The target is a PTS EIIB type-3 domain-containing protein from Clostridium.

Target sequence: MKKVLVMCKGTGQSIAFKKATLEFAEKNTLDIEWIFANENQYGEIVEKDNIDLVLISPEMLVVDAKVKKDLDLKGIKYYSAKGSDFGLRRIDTIVTAIKPLLG

Starting nanobody, numbered sequentially along the chain: QLQLVESGGGLVQPGGSLRLSCEASGFIAVILKMGWYRQAPGKQRELVAYILYSGRANYADSVKGRFTISRDNAKNTVYLQMNSLRPEDTAIYYCAKASLRSLAEKDAYWGKGTPVTVSS

Here is the predicted structure of the unmutated complex.
């Protein structure tokens, strides 16, 4: 089963995104393991678990370049969600974009 | 590593009640589907109920109206409230993390089980 780590800050917007993502997965029988973590948590997770893709929310703007550099060094794929897709909870659009990256 | 720990089993008289709990630990992903299964001596393991992250639940016909599954997502815990217990409910009750697509035993991660005996 593929593992997707969603990097987010636990704001009201990211809480809404999490709920919409999990409801979409249930409704569409999407067999993905979803992990939600902030910029202080993701490093240990990617070291200890086999993460297939990191989905970077727009909430990570300040640390975005640092996170991408770190993931590149570790050979871990990532996708940056567009602000509009994240904010409007366009889960279908995001899942369509990340599926080819999951292999 | 995922660990599922069941508790709340025991000996109860017919017509009585028990509440089973299953706490998930050592797993960082959101668990979308949790279930309770049971296995009576000499029988195959059977589904009792499952519950989705959203709270949507499904029940085996044999327990519908008597058992209620619920979950507390903040505690990663799933409960089975068992009312109006009958001798035929006697079994080892297993908590499971299940696949969204499948109820097959090979596609689930299992707890160790908690025994329930319903006897006069």
């Amino acid at each position: 089963m593929k593992k997707v780590l969603v990097m987010c800050k636990g704001t009201g917007q990211s809480i809404a995104f999490k709920k919409a993502t999990l409801e979409f997965a249930e409704k569409n029988t999407l067999d993905i393991e979803w992990i939600f973590a902030n910029e202080n948590q993701y490093g240990e997770i990617v070291e200890k678990d086999n993460i297939d893709l990191v989905l970077i929310s727009p909430e990570m703007l300040v640390v975005d370049a640092k996170v991408k550099k770190d993931l590149d060094l570790k050979g871990i794929k990532y996708y940056s969600a567009k602000g509009s897709d994240f904010g409007l909870r366009r889960i279908d659009t995001i899942v369509t974009a990340i599926k080819p990256l999951l292999g | 590593q995922l660990q599922l720990v069941e508790s709340g089993g025991g000996l109860v008289q017919p017509g009585g009640s028990l509440r089973l709990s299953c706490e998930a630990s050592g797993f960082i992903a959101v668990i979308l589907k949790m279930g309770w299964y049971r296995q009576a001596p000499g029988k195959q393991r059977e589904l009792v109920a499952y519950i989705l992250y959203s709270g949507r639940a499904n029940y085996a016909d044999s327990v519908k109206g008597r058992f209620t599954i619920s979950r507390d997502n903040a505690k990663n815990t799933v409960y089975l409230q068992m009312n109006s217990l009958r001798p035929e409910d006697t079994a080892i009750y297993y908590c499971a993390k299940a696949s969204l697509r499948s109820l097959a035993e090979k596609d689930a991660y299992w707890g160790k089980g908690t025994p329930v005996t319903v006897s006069s």

All structures and binding outcomes here are computed predictions, and none has been measured in an experiment.

## Step 1: Leu32Glu

The starting nanobody is the first reference, and its Leu32, in CDR1, rests against Leu22 on a target helix. Swapping it for glutamate is predicted to be severely damaging. The variant has no reliable bound pose, probably because a charged group is costly to bury against a hydrophobic side chain.

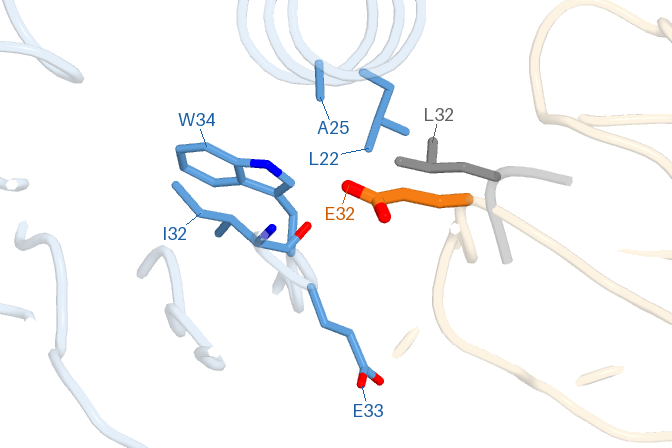
Leu32Glu near target Leu22, Ala25 and Trp34, with the old side chain gray, the new one orange and target residues blue. The close-ups each come from a single predicted structure, whose polar contacts are dashed; the text counts only contacts that most of the models share.

## Step 2: Tyr53Phe+Arg101Lys

In CDR2, Tyr53 touches target Leu22, and its backbone hydrogen-bonds to target Glu26. In CDR3, Arg101 lies against target Thr29 and Asp31, hydrogen-bonding to the former's backbone and forming a salt bridge with the latter.

Predicted binding is essentially unchanged, and the reference stays. Phe53 keeps both contacts, suggesting that the hydroxyl is dispensable. Lys101 retains the packing but neither polar interaction, so those may contribute little.

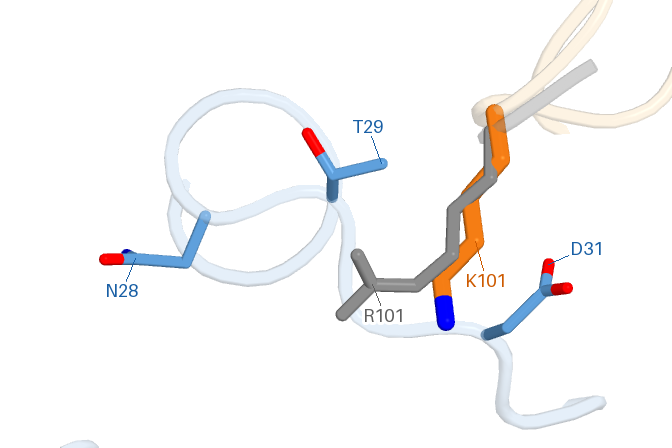
Arg101Lys beside target Asn28, Thr29 and Asp31.

## Step 3: Ala29Thr+Leu52Gly+Leu100Ile

The binder's Ala29, Leu52 and Leu100 touch target Glu33, Glu26 and Thr29, respectively, and the Leu100 backbone bonds to target Asp31. This variant is predicted to bind far worse and cannot be placed with confidence. Glycine removes a packing side chain, while the other swaps add branching near the backbone. Any of these could be responsible.

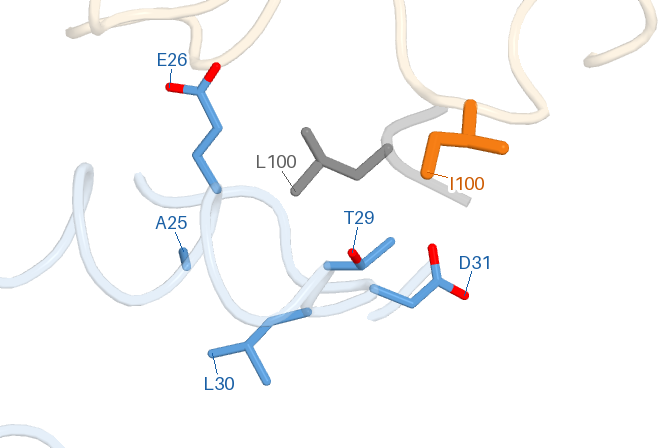
Leu100Ile among target Ala25, Glu26, Thr29 and Asp31.

## Step 4: Ser99Thr

Ser99, in CDR3, hydrogen-bonds to Asp31 in a target loop. Threonine here is predicted to be advantageous, and the variant becomes the reference.

Thr99 trades that bond for contact with target Met1. Nearby, Leu100 now reaches target Glu26, and Arg101 gains a backbone hydrogen bond to target Asp31. The added methyl group may both supply packing and settle CDR3 against the target.

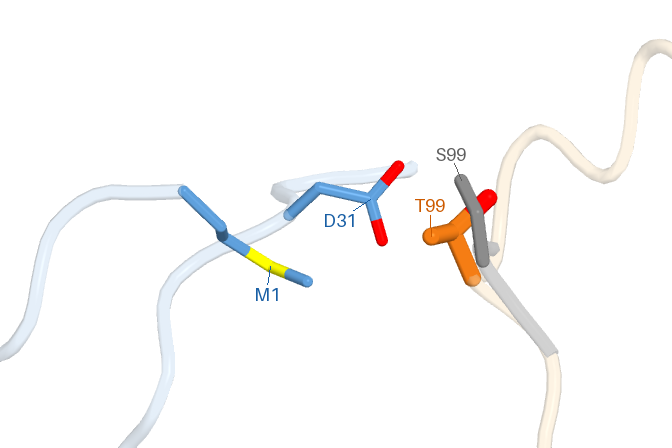
Ser99Thr with target Met1 and Asp31.

## Step 5: Leu52Tyr+Arg101His

Leu52, in CDR2, leans on target Glu26, while Arg101 hydrogen-bonds to target Thr29 and Asp31 and pairs with the latter's charge. Predicted binding is sharply reduced, leaving no dependable pose. Rigid rings may fit poorly where more flexible chains sat, though the two effects cannot be separated.

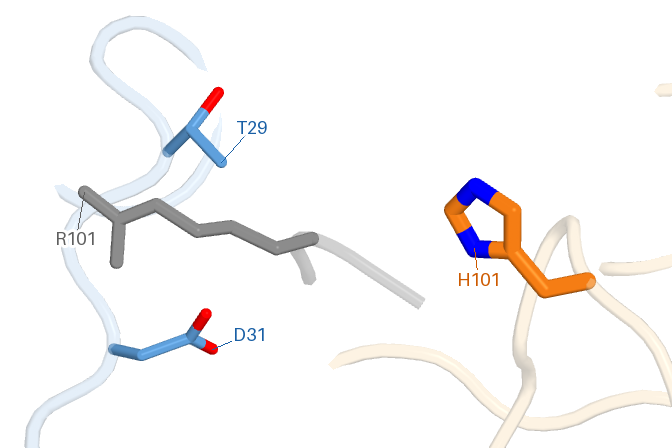
Arg101His overlaid on the reference pose, near target Thr29 and Asp31.

## Step 6: Leu32Ile

This swap moves a branch point in the binder's Leu32, which contacts target Leu22. It is predicted to be strongly deleterious.

The isoleucine still touches Leu22, but other contacts vanish: Ala29 with target Glu33, Arg101 packing with target Thr29, and the Leu100 backbone bond to target Asp31. Branching closer to the backbone may shift how the whole binder sits, so hydrophobicity alone seems insufficient here.

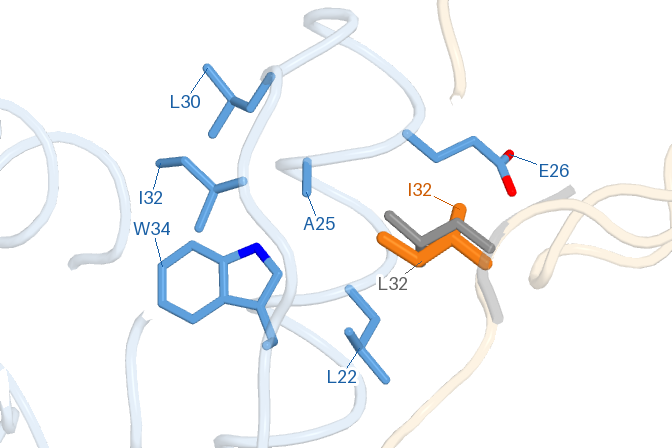
Leu32Ile facing target Leu22, Ala25 and Trp34.

## Step 7: Ile28Thr+Leu52Gly+Thr99Ser

Ile28, in CDR1, nestles against target Ile35 and Ile45. Leu52 meets target Glu26, and Thr99 meets target Met1. Together the swaps are predicted to be highly damaging, and no trustworthy pose emerges. Each removes carbon from a contact, so lost packing is a plausible cause, but none can be blamed individually.

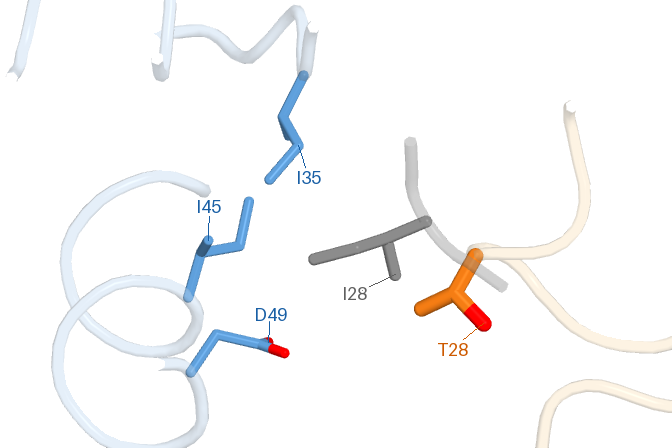
Ile28Thr laid onto the reference pose, with target Ile35, Ile45 and Asp49.

## Step 8: Tyr53Ala+Thr99Val

Tyr53 lies on target Leu22 and bonds through its backbone to target Glu26, while Thr99 touches target Met1. The variant is predicted to bind much worse, and its placement is uncertain. Unlike phenylalanine, alanine gives up the ring, and valine replaces threonine's hydroxyl with a methyl. Either loss could matter.

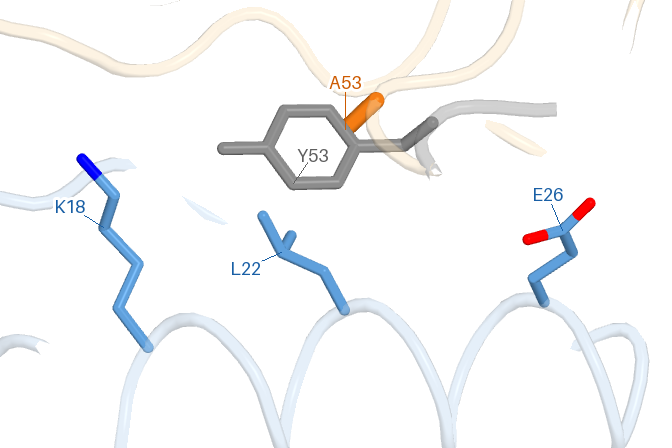
Tyr53Ala beside target Lys18, Leu22 and Glu26.

## Step 9: Leu32Ile+Tyr53Met

The binder's Leu32 and Tyr53 share one packing partner, target Leu22. With both swapped, predicted binding is greatly reduced and the pose is unresolved. Leu32Ile was already damaging alone and may account for this, so little can be concluded about methionine.

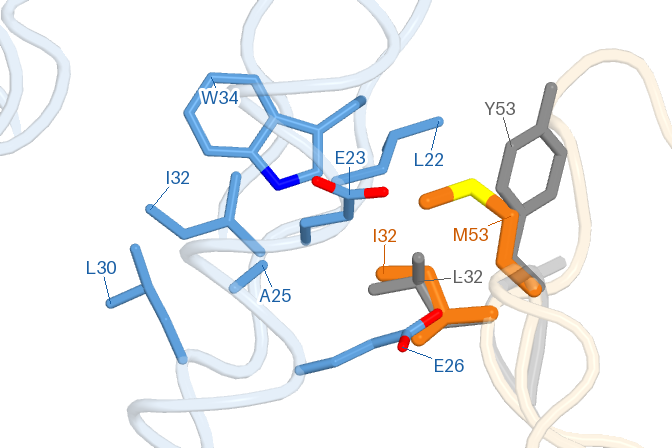
Leu32Ile+Tyr53Met superimposed on the reference pose, near target Leu22, Glu26 and Trp34.

## Step 10: Tyr53Asp+Ser54Asn

Both CDR2 residues hydrogen-bond to target Glu26 through their backbones. Ser54 adds a side-chain bond to it, and Tyr53 covers target Leu22. The pair of swaps is predicted to be very deleterious, with no credible pose. Aspartate probably repels Glu26 while sacrificing ring packing, and asparagine may not reproduce serine's bonding geometry.

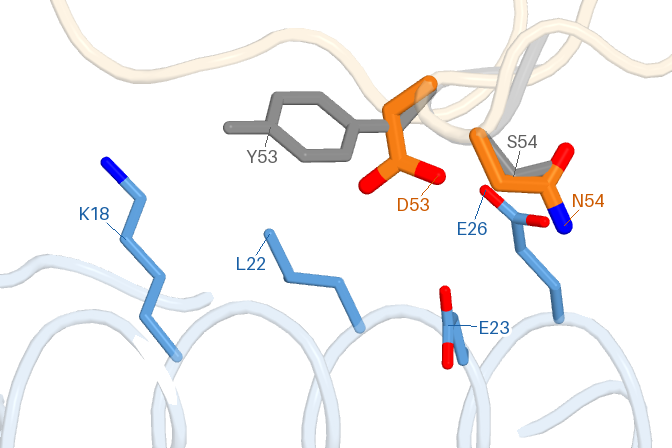
Tyr53Asp+Ser54Asn overlaid on the reference pose, with target Lys18, Leu22, Glu23 and Glu26.

## Step 11: Phe27His+Ile28Lys+Leu52Arg

Three hydrophobic binder residues change: Phe27 against target Glu33, Ile28 against target Ile35 and Ile45, and Leu52 against target Glu26. The result is predicted to bind far worse and has no well-defined pose. Positive charges might seem suited to the nearby acids, but lysine would face two isoleucines, and lost packing may outweigh any attraction.

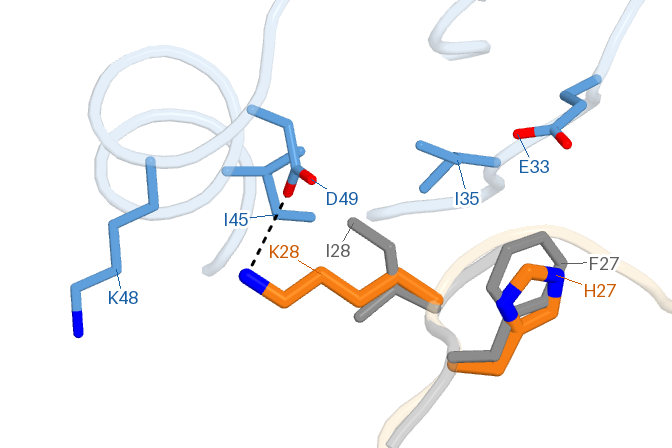
Phe27His+Ile28Lys near target Glu33, Ile35, Ile45 and Asp49.

## Step 12: Ile28Thr+Ala108Val

Ile28 contacts target Ile35 and Ile45, whereas Ala108, in CDR3, has no lasting contact with the target. Predicted binding is improved, and both swaps join Thr99 in the reference.

Thr28 still touches both isoleucines, perhaps because it keeps a similar branched shape, and Val108 makes no persistent contact. These contacts do not explain the gain or show which swap provides it. The result does suggest that Ile28Thr was not the main problem in step 7.

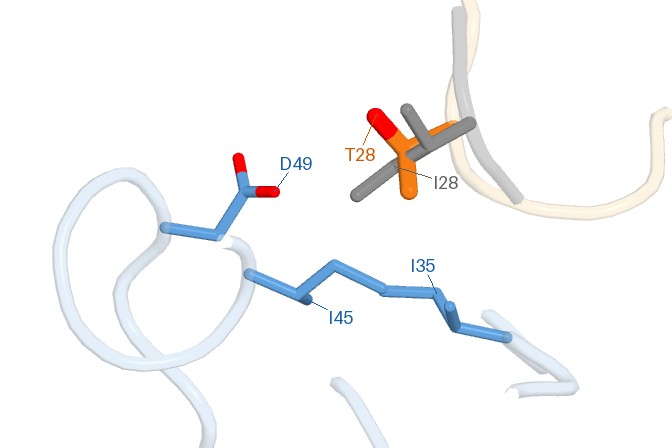
Ile28Thr beside target Ile35, Ile45 and Asp49.

## Step 13: Arg101Phe

In this reference, Arg101 rests on target Thr29 and Asp31 and makes a backbone hydrogen bond to the latter. Phenylalanine is predicted to be severely damaging. Its ring touches both residues, but the backbone bonds from binder positions 100 and 101 to Asp31 are gone. A bulky, rigid side chain may push the loop out of bonding position.

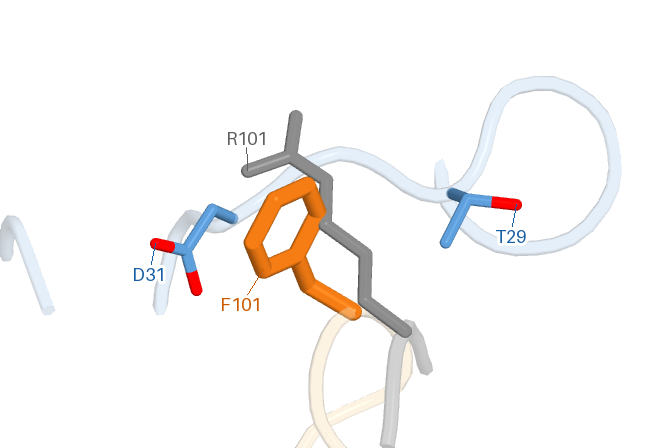
Arg101Phe with target Thr29 and Asp31.

## Step 14: Val30Met+Leu52Val+Ser54Asp

Val30, in CDR1, contacts target Leu22 and Phe36 and bonds backbone to backbone with Trp34 on a target strand. Leu52 and Ser54 both engage target Glu26. Predicted binding is drastically reduced, and no pose is convincing. A longer methionine could disturb the backbone pairing, valine could fall short of Glu26, and aspartate could repel it.

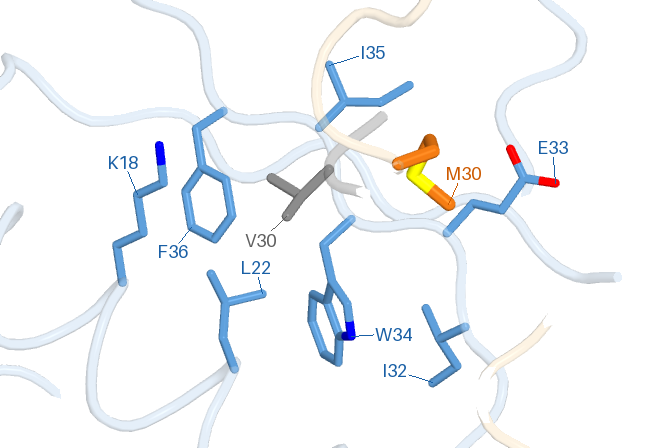
Val30Met laid onto the reference pose, among target Leu22, Trp34 and Phe36.

## Step 15: Thr99Ser

Thr99, which sits against target Met1, returns to serine. The variant is predicted to bind worse. Ser99 only grazes target Met1 and Asp31, which agrees with step 4 in suggesting that threonine's methyl group provides useful packing.

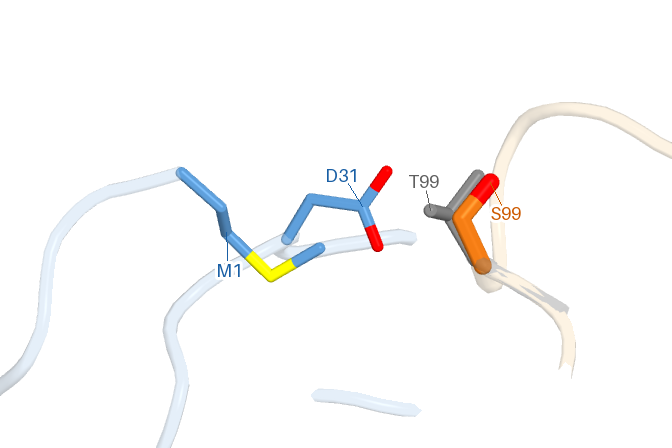
Thr99Ser near target Met1 and Asp31.

## Step 16: Arg101Ser+Ala104Glu+Glu105Pro

Arg101 lies along target Thr29 and Asp31, with its backbone bonded to Asp31. Further along CDR3, Ala104 and Glu105 make no consistent target contact. The combination is predicted to be beneficial, and all three swaps enter the reference.

Ser101 gives up the packing but keeps the backbone bond and adds a side-chain hydrogen bond to Asp31. Glu104 and Pro105 have no regular target partner. The extra bond may help, and proline may stiffen the loop, but no single swap can take the credit.

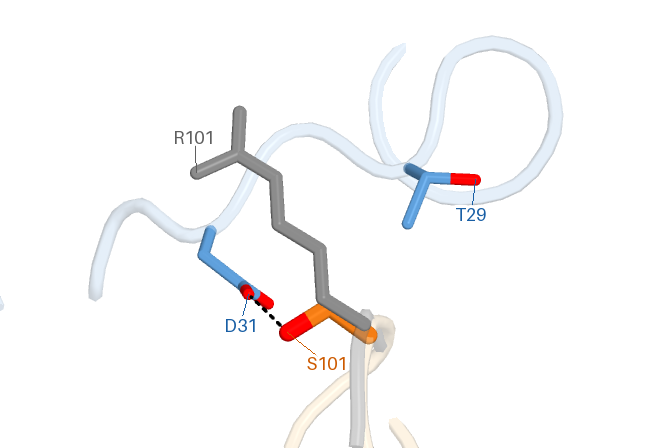
Arg101Ser beside target Thr29 and Asp31.

## Step 17: Ala29Phe+Val30Ile+Leu100Asn

Ala29 touches target Glu33, and Val30 engages target Leu22, Trp34 and Phe36. Leu100 now spans target Ala25, Glu26 and Thr29, with its backbone bonded to target Asp31. These swaps are predicted to be strongly deleterious, leaving the binding mode uncertain. Larger CDR1 side chains may crowd the target strand, while asparagine would forfeit much of leucine's nonpolar surface.

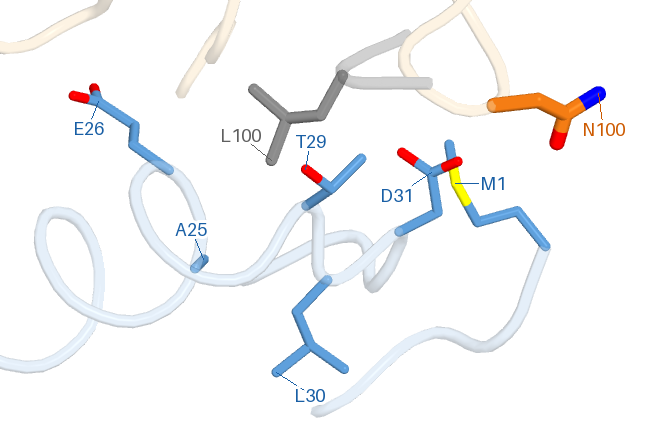
Leu100Asn superimposed on the reference pose, with target Ala25, Glu26, Thr29 and Asp31.

## Step 18: Ala29Ile

Here the only change is to the binder's Ala29, which sits against target Glu33. The variant is predicted to bind much worse, without a reliable pose. There is probably little room at this position, and added bulk could pull neighbouring Val30 away from its backbone bond with target Trp34.

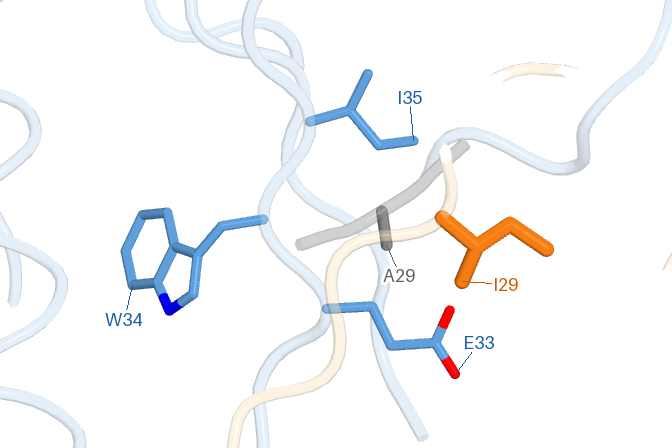
Ala29Ile overlaid on the reference pose, next to target Glu33, Trp34 and Ile35.

## Step 19: Thr99Val+Ser101Asp

Thr99 contacts target Met1, and Ser101 makes backbone and side-chain hydrogen bonds to target Asp31. Predicted binding is steeply reduced, and the binder cannot be positioned reliably. Aspartate would confront Asp31 with a like charge, a probable penalty. Valine also featured in the damaging step 8 but is never tested alone, so its share is unknown.

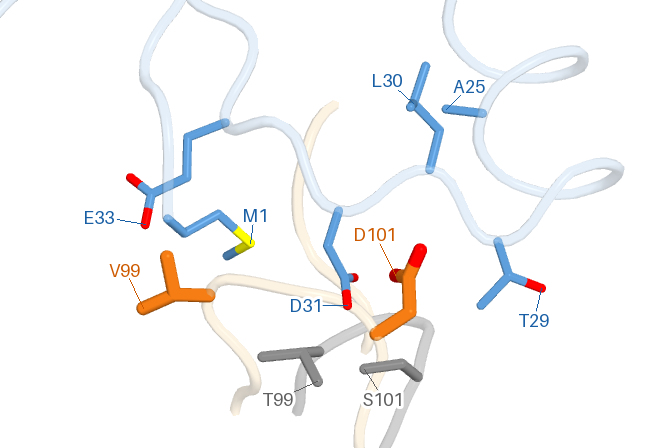
Thr99Val+Ser101Asp laid onto the reference pose, near target Met1, Thr29 and Asp31.

## What the predictions favor

The best design overall comes from step 16. It carries Ile28Thr+Ser99Thr+Arg101Ser+Ala104Glu+Glu105Pro+Ala108Val, has a confidently modelled interface, and is predicted to bind far better than the start.

Final sequence: QLQLVESGGGLVQPGGSLRLSCEASGFTAVILKMGWYRQAPGKQRELVAYILYSGRANYADSVKGRFTISRDNAKNTVYLQMNSLRPEDTAIYYCAKATLSSLEPKDVYWGKGTPVTVSS

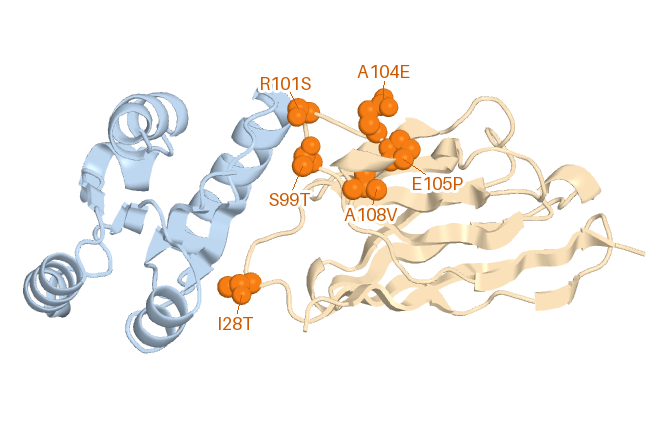
The final complex, with the target pale blue, the binder pale orange and side chains that differ from the start as orange spheres.

In CDR1, the predictions favor a close fit: threonine or isoleucine at 28 against target Ile35 and Ile45, a small alanine at 29, valine at 30 with its backbone paired to target Trp34, and leucine at 32 against target Leu22. In CDR2, they favor an aromatic ring at 53 on that same leucine, flanked by Leu52 and Ser54 holding target Glu26.

In CDR3, they favor threonine at 99 against target Met1, leucine at 100 across target Ala25, Glu26 and Thr29, and a residue at 101 that preserves the loop's backbone bonds to target Asp31. Serine fills that role in the best design, so a positive charge appears unnecessary.

Single swaps argue against bulk at binder position 29, glutamate or isoleucine at 32, and phenylalanine at 101. With less certainty, the combined swaps argue against replacing Leu52 or placing acidic side chains beside target Glu26 and Asp31.